The target is erythropoietin: MGCAEGCSFRENITVPDTKVNFHAWKRMEVEQQALDVWQGLALLSEGILRGQALLANSSQMSETLQLHVDKAISGLRSLTSLLRALESQKEATSLPDAAASAVPLRTFTVDTLCKFFRIYSNFLRGKLKLYTREACRTGDR

The starting binder is a nanobody, numbered sequentially along its chain: QLQLVESGGGLVQAGGSMRLSCAASRNFFIYTMGWHRQAPGKQRELVAKIGFVDTDYADSVKGRFTISRDNTKNTVYLQMNSLKVEDTAVYYCAAERVFGDQTYWGQGTQVTVSS

Predicted complex (target, then binder):
Amino acid sequence: MGCAEGCSFRENITVPDTKVNFHAWKRMEVEQQALDVWQGLALLSEGILRGQALLANSSQMSETLQLHVDKAISGLRSLTSLLRALESQKEATSLPDAAASAVPLRTFTVDTLCKFFRIYSNFLRGKLKLYTREACRTGDR
Amino acid sequence: QLQLVESGGGLVQAGGSMRLSCAASRNFFIYTMGWHRQAPGKQRELVAKIGFVDTDYADSVKGRFTISRDNTKNTVYLQMNSLKVEDTAVYYCAAERVFGDQTYWGQGTQVTVSS
């Protein structure tokens, strides 16, 4: 990263829990897996935009760091499009509105951009990877 | 079923600012959220739309209005600056699923811009 202390924010940014216990994940209902992934994607999308805004008036935002932020935003946009396409292949309404409000999904906060990127990377390599592999298999039906 | 409740409307002088809020009855992270408006005698028109990282604005409000969402508070905002008399309308919050064609609407909040 291009900042001395990982580009500190004046406000904490909410991020998803990225820990994955494979056995616990496999036992979750598909709807719960989907909600967990979509919440993570939404929180990371909101978080990168807020992080960019918080650092916009800061000398900590280098050109190199801005490129990393832009790449993350582009990646999140592509992932949103991918997941939207995967959900469209399923029978209608497998993603429940009501279940999203019933049990709060676990979240944390970070106070630096470096910590944010670590969470983002962990999300991609963990939950997102597991979910997309499952979705591709069931989508062939 | 998703319910949307708008607030923050009222009377404001031209050139002034106003922030509208839209509270959702549950998590809306699977929705593209938006604001529409309908002036007397006119058709309802899109004002602003926000997905995850993308926003879109009607040409008439670009540079003056900003849409934002807070998924942890289940709330969408419309910050309206440099208001004009032409912005007078009932403003409606809308939620469109990221796939399919289900759309939910709020009941609207009146914004009146006086000269």
């Amino acid at each position: 990263m291009g900042c001395a202390e990982g580009c500190s924010f004046r406000e904490n940014i909410t991020v998803p829990d990225t820990k994955v216990n494979f056995h616990a994940w496999k036992r979750m209902e598909v709807e719960q897996q989907a909600l967990d992934v979509w919440q993570g994607l939404a929180l990371l999308s909101e978080g990168i935009l807020r992080g960019q805004a918080l650092l916009a008036n800061s000398s900590q935002m280098s050109e190199t760091l801005q490129l990393h932020v832009d790449k993350a935003i582009s990646g999140l946009r592509s992932l949103t499009s991918l997941l939207r396409a995967l959900e469209s292949q399923k029978e209608a309404t497998s993603l429940p509105d009501a279940a999203a409000s019933a049990v709060p999904l676990r979240t944390f906060t970070v106070d630096t951009l470096c910590k944010f990127f670590r969470i983002y990377s962990n999300f991609l390599r963990g939950k997102l990877k597991l979910y997309t592999r499952e979705a591709c298999r069931t989508g062939d039906r | 079923q998703l319910q949307l409740v708008e607030s923050g409307g009222g009377l404001v002088q031209a050139g002034g600012s106003m922030r509208l809020s839209c509270a959702a009855s549950r998590n809306f992270f699977i929705y593209t959220m938006g604001w529409h408006r309908q002036a007397p005698g006119k058709q309802r028109e899109l004002v602003a739309k926000i997905g995850f990282v993308d926003t879109d604005y009607a040409d008439s409000v670009k540079g003056r209005f900003t849409i934002s969402r807070d998924n942890t508070k289940n709330t969408v905002y419309l910050q309206m600056n440099s208001l004009k008399v032409e912005d007078t309308a009932v403003y409606y919050c809308a939620a469109e699923r990221v796939f399919g064609d289900q759309t939910y609407w709020g009941q609207g909040t009146q914004v009146t811009v006086s000269s």

All structures and binding outcomes here are computed predictions, not measurements.

If we introduce F52I + Y104H, should we expect the binder to improve? No, expect a decline. The binder's Phe52 lies against Trp38, Leu41, Ala42 and Ser45 on a target helix, whereas Ile52 reaches only Ala42, and the nanobody docks differently. Position 104 also loses a glancing contact with target Asp97. The lost ring at 52 is a plausible cause, but the two changes are not separated. The starting design remains the baseline.

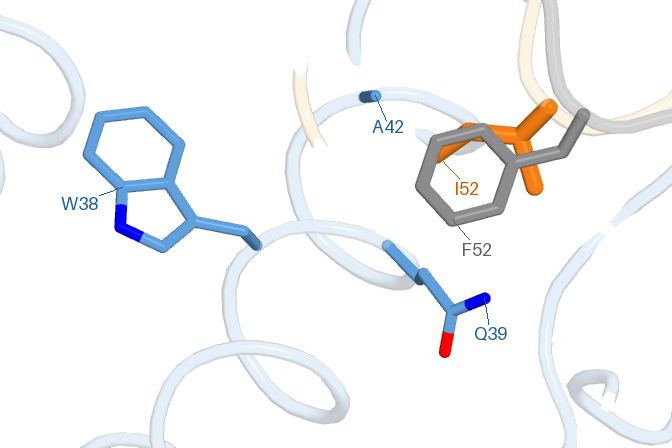
F52I near target Trp38, Gln39 and Ala42, with the old binder laid onto the new pose, the old side chain gray, the new one orange and target residues blue. These views use one predicted model apiece and draw its polar contacts as dashes; the text goes by what most predictions agree on, which may be fewer bonds.

How does F52L affect recognition of the target? Predicted recognition suffers. Leucine keeps target Trp38, Leu41 and Ala42 but misses Ser45, and the backbone of binder Val98 loses its hydrogen bond to target Arg84. A smaller, branched side chain probably covers this helix less well than a flat ring.

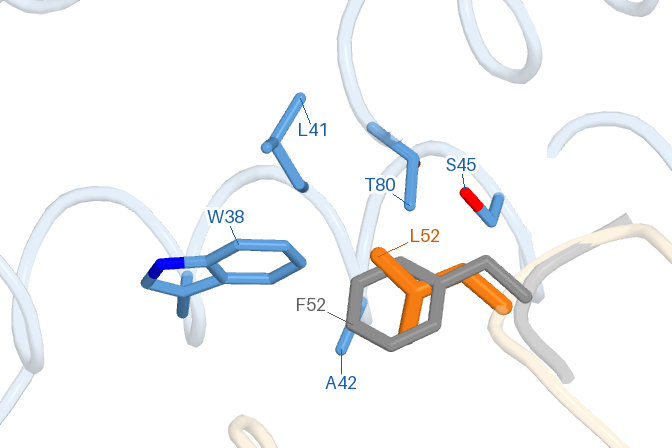
F52L with target Trp38, Leu41, Ala42, Ser45 and Thr80.

Is binding worse or better with V53W? Much worse, by prediction. The binder's Val53, in CDR2, nestles among target Ser45, Leu49, Ile73 and Arg77. With tryptophan, the nanobody cannot be placed reliably, so there are no new contacts to interpret. The large indole may simply not fit.

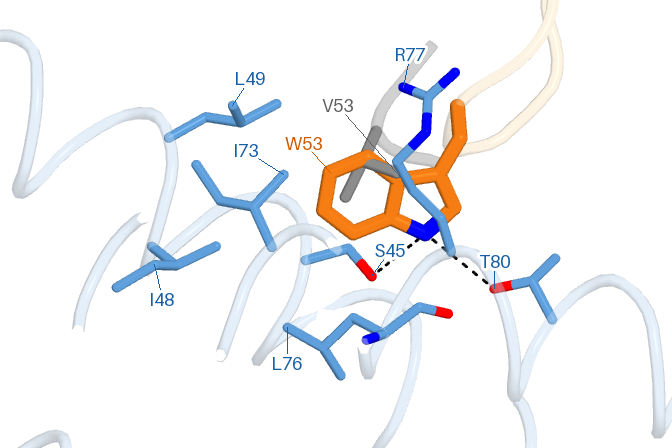
V53W with target residues including Ser45, Leu49, Ile73 and Arg77.

Should we expect F52L + V98L to improve the binder? No, a decline is predicted. In CDR3, Leu98 keeps valine's contact with target Trp38 and its backbone hydrogen bond to Arg84, while the binder's Leu52 again misses target Ser45. The result resembles that of F52L alone.

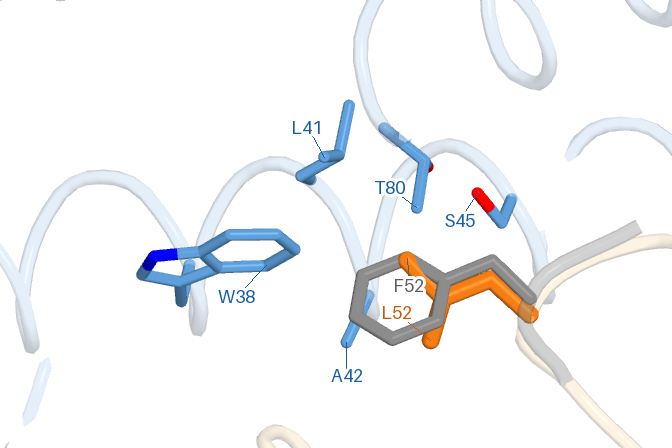
The F52L change of this pair, with target Trp38, Leu41, Ala42 and Ser45.

What does V98L + F99Y do to recognition of the target? Predicted recognition improves greatly. The binder's Leu98 now rests against target Arg84 as well as Trp38. Its Tyr99 keeps target Glu87 and trades Leu95 for Arg84 and Pro96. The nanobody shifts, bringing its Arg26 against target Ala100 and letting its Asn27 hydrogen-bond to the backbone of Ala99 and Ala102 in the same target loop. The larger CDR3 side chains may seat CDR1 better, though neither change can take the credit alone. This variant becomes the baseline.

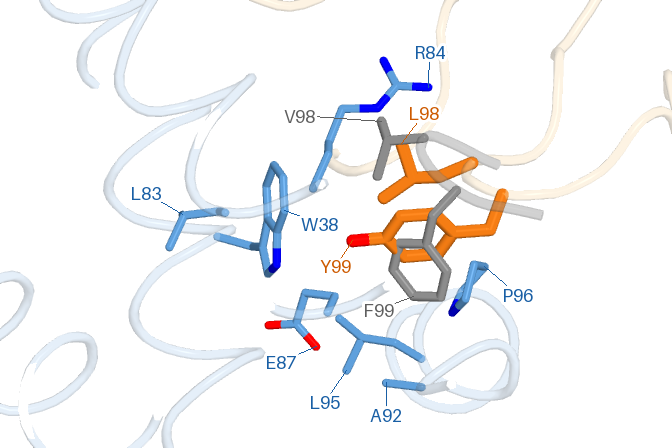
V98L + F99Y with target Trp38, Arg84, Glu87, Leu95 and Pro96.

Does binding get worse or better with F29Y + R97E? It is predicted to get far worse. The binder's Phe29 touches target Trp38, Gln39, Ala42, Ala99 and Ala102, while Tyr29, in a different docking arrangement, meets only Leu35 and Trp38. Replacing binder Arg97 removes a salt bridge to target Asp97 and a hydrogen bond to the Thr93 backbone, and the glutamate merely grazes Arg84. The reversed charge, the added hydroxyl or both could be responsible.

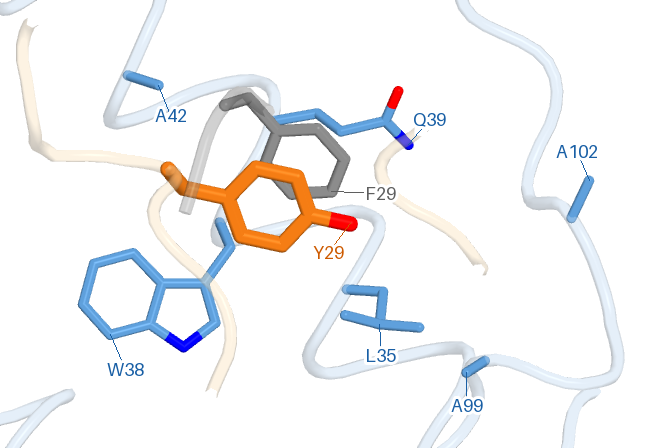
F29Y with target Leu35, Trp38, Gln39, Ala42, Ala99 and Ala102.

If we introduce F52L on this baseline, should the binder improve? No, expect a steep decline. Leucine once more misses target Ser45. The nanobody also shifts, and its Asn27 loses the hydrogen bonds to target Ala99 and Ala102. This suggests that the ring at 52 helps position distant parts of the interface.

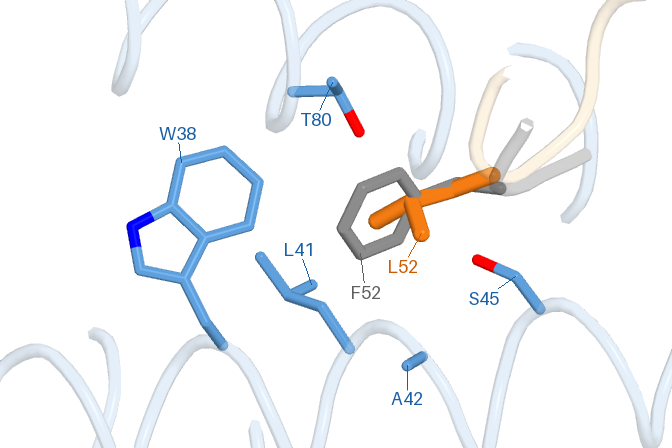
F52L beside target Trp38, Leu41, Ala42, Ser45 and Thr80.

How well does the binder recognise the target with R97Y + L98Y? Predicted recognition looks essentially the same. Binder Tyr97 gives up arginine's bonds to target Thr93 and Asp97 and leans on Pro96. Binder Tyr98 keeps target Arg84 but loses Trp38, while binder Tyr99 leaves target Pro96 and hydrogen-bonds to the Arg84 backbone. Gains and losses may cancel, and neither change is kept.

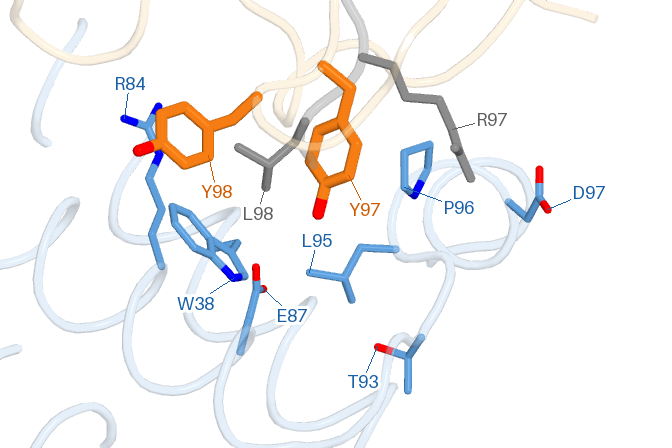
R97Y + L98Y with target Trp38, Arg84, Thr93, Pro96 and Asp97.

Is binding worse or better with F29L? Far worse, in the model. The binder's Phe29 spans the target helix around Trp38 and the loop at Ala99 and Ala102, but leucine touches only Ala42 and Leu43 on the helix. The nanobody shifts, and its Arg26 and Asn27 lose contacts with the loop. The ring seems to hold CDR1 against both surfaces.

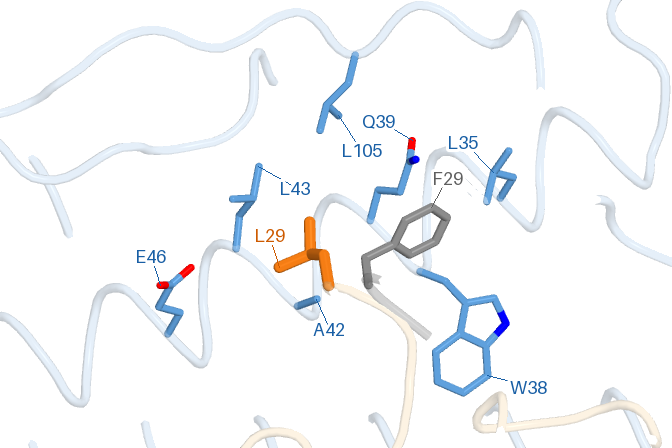
F29L with target residues including Trp38, Gln39, Ala42 and Leu43.

Would F52Y be expected to improve the binder? No, expect a large decline. The nanobody docks another way, with Tyr52 leaving phenylalanine's patch to touch target Gln39 and Leu43 and form hydrogen bonds with Gln39 and, through its backbone, Glu46. The original, mostly nonpolar site probably cannot accommodate the hydroxyl.

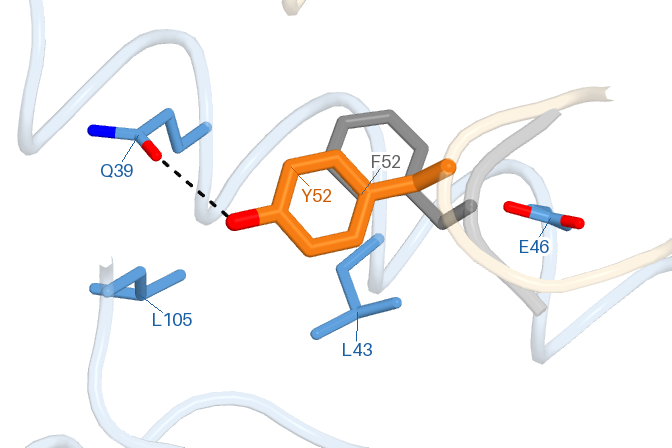
F52Y near target Gln39, Leu43 and Glu46, with the old binder laid onto the new pose.

What is the effect of I30Y on recognition? Modelled recognition suffers. In CDR1, Tyr30 keeps isoleucine's contacts with target Trp38, Leu95, Pro96 and Ala99 and adds Leu35, but binder Asn27 no longer rests on target Ala100. The bulky ring may disturb its neighbours enough to outweigh the added contact.

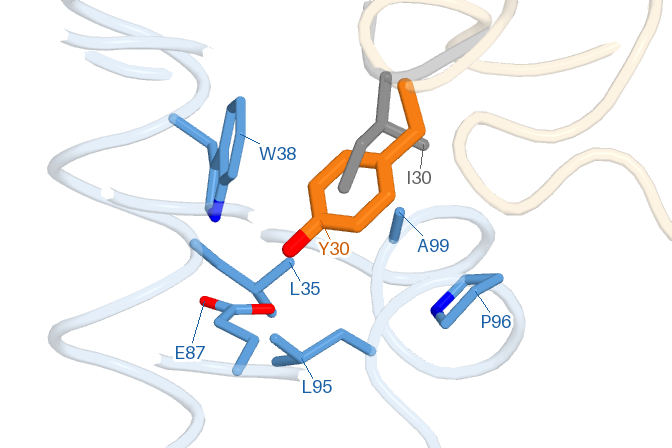
I30Y with target Leu35, Trp38, Leu95, Pro96 and Ala99.

Does R26Q + F29W make binding worse or better? Predicted binding is much worse. Binder Gln26 touches target Ala100 as arginine does, and binder Trp29 gains target Leu35 but loses Ala102. The binder's Asn27 and Asn71 lose hydrogen bonds to the target backbone at Ala99 and Ala42, respectively. Crowding by tryptophan is plausible, although R26Q may contribute.

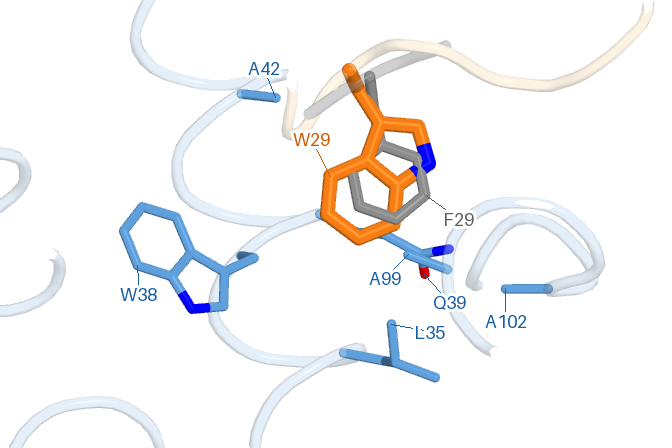
F29W with target Leu35, Trp38, Gln39, Ala42, Ala99 and Ala102.

If we introduce D54I, should we expect an improvement? No, a sharp decline is predicted. The binder's Asp54, in CDR2, forms a salt bridge with target Arg77. Uncharged isoleucine cannot, and it ends up against target Glu46 and Arg50 in a different binding orientation. The charge pair probably anchors CDR2.

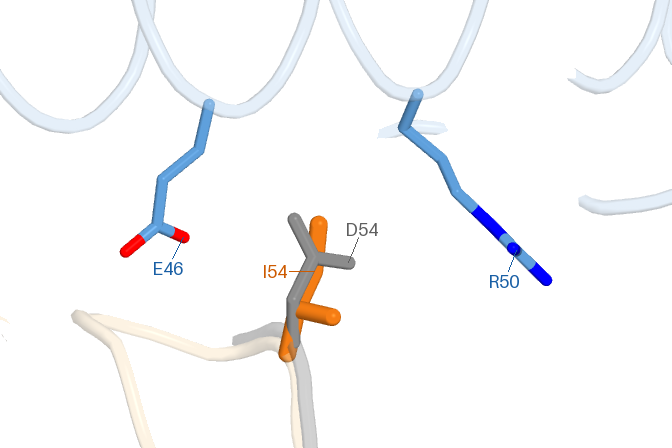
D54I near target Glu46 and Arg50, with the old binder laid onto the new pose.

How does I30M affect recognition of the target? Predicted recognition improves. Binder Met30 touches the same target residues as isoleucine, namely Trp38, Leu95, Pro96 and Ala99, so the contacts alone do not explain the gain. A flexible, unbranched chain may fit this nonpolar surface better than isoleucine or tyrosine. The change joins V98L + F99Y in the baseline.

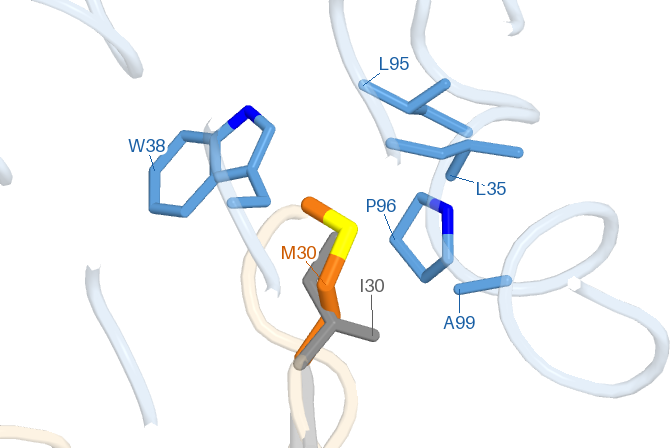
I30M with target Leu35, Trp38, Leu95, Pro96 and Ala99.

Is binding worse or better with R97K? Neither, as predicted binding is about unchanged. Binder Lys97 preserves the salt bridge with target Asp97, loses the hydrogen bond to Thr93 and touches Pro96. Binder Arg26 gains a hydrogen bond to target Ser101. Either positive side chain appears to serve, and the baseline keeps arginine.

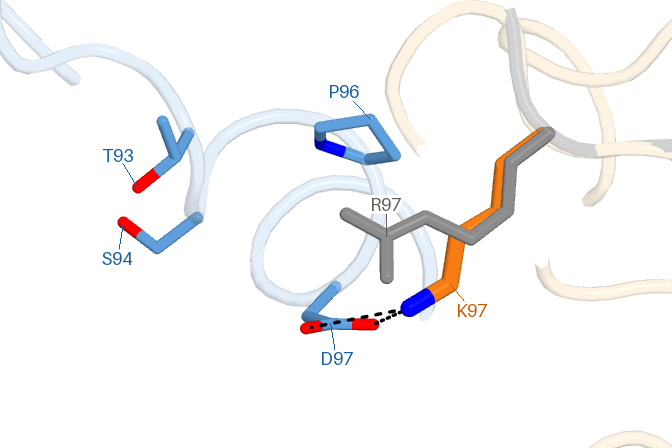
R97K with target Thr93, Ser94, Pro96 and Asp97.

Should we expect the binder to improve with F29M + M30L? No, expect a large decline. Binder Met29 touches target Gln39, Ala42 and Leu43, and binder Leu30 touches target Trp38 and Gln39. Both positions lose the target loop, and binder Asn27 loses hydrogen bonds to it. This echoes F29L, though the effect of M30L is not isolated. The baseline stands.

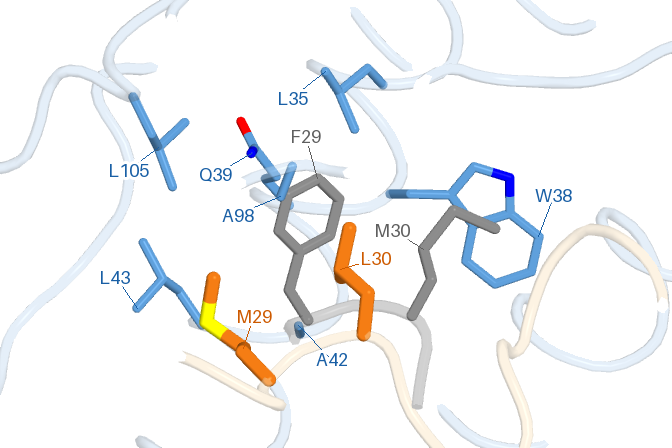
F29M + M30L with target residues including Trp38, Gln39, Ala42 and Leu43.

The best design carries I30M + V98L + F99Y and is predicted to bind far better than the start, with a confidently modelled interface: QLQLVESGGGLVQAGGSMRLSCAASRNFFMYTMGWHRQAPGKQRELVAKIGFVDTDYADSVKGRFTISRDNTKNTVYLQMNSLKVEDTAVYYCAAERLYGDQTYWGQGTQVTVSS

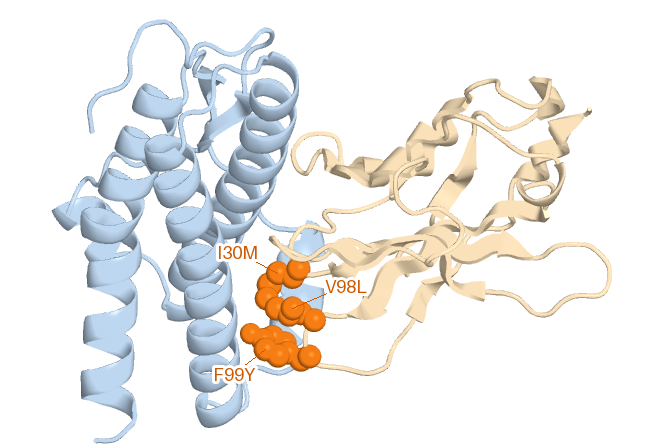
The whole final complex, with the target pale blue, the binder pale orange and the side chains that differ from the start as orange spheres.

The predictions favor a binder that holds both the target's helical face around Trp38 and its loop from Thr93 to Ala102. In the binder's CDR1, that means phenylalanine at 29 and flexible, nonpolar methionine at 30 spanning the two surfaces, with Asn27 hydrogen-bonding to the loop backbone. In CDR2, they favor phenylalanine at 52, compact valine at 53, and a negative charge at 54 facing target Arg77. In CDR3, they favor Leu98 and Tyr99 together, against target Arg84. Binder position 97 is more tolerant, accepting lysine, or tyrosine when paired with Tyr98.

They argue against replacing either phenylalanine with an aliphatic side chain, adding a hydroxyl at 52, putting a large ring at 30 or 53, and removing the charge at 54. Larger rings at 29 and a negative charge at 97 also look unfavorable, though these appear only alongside other changes.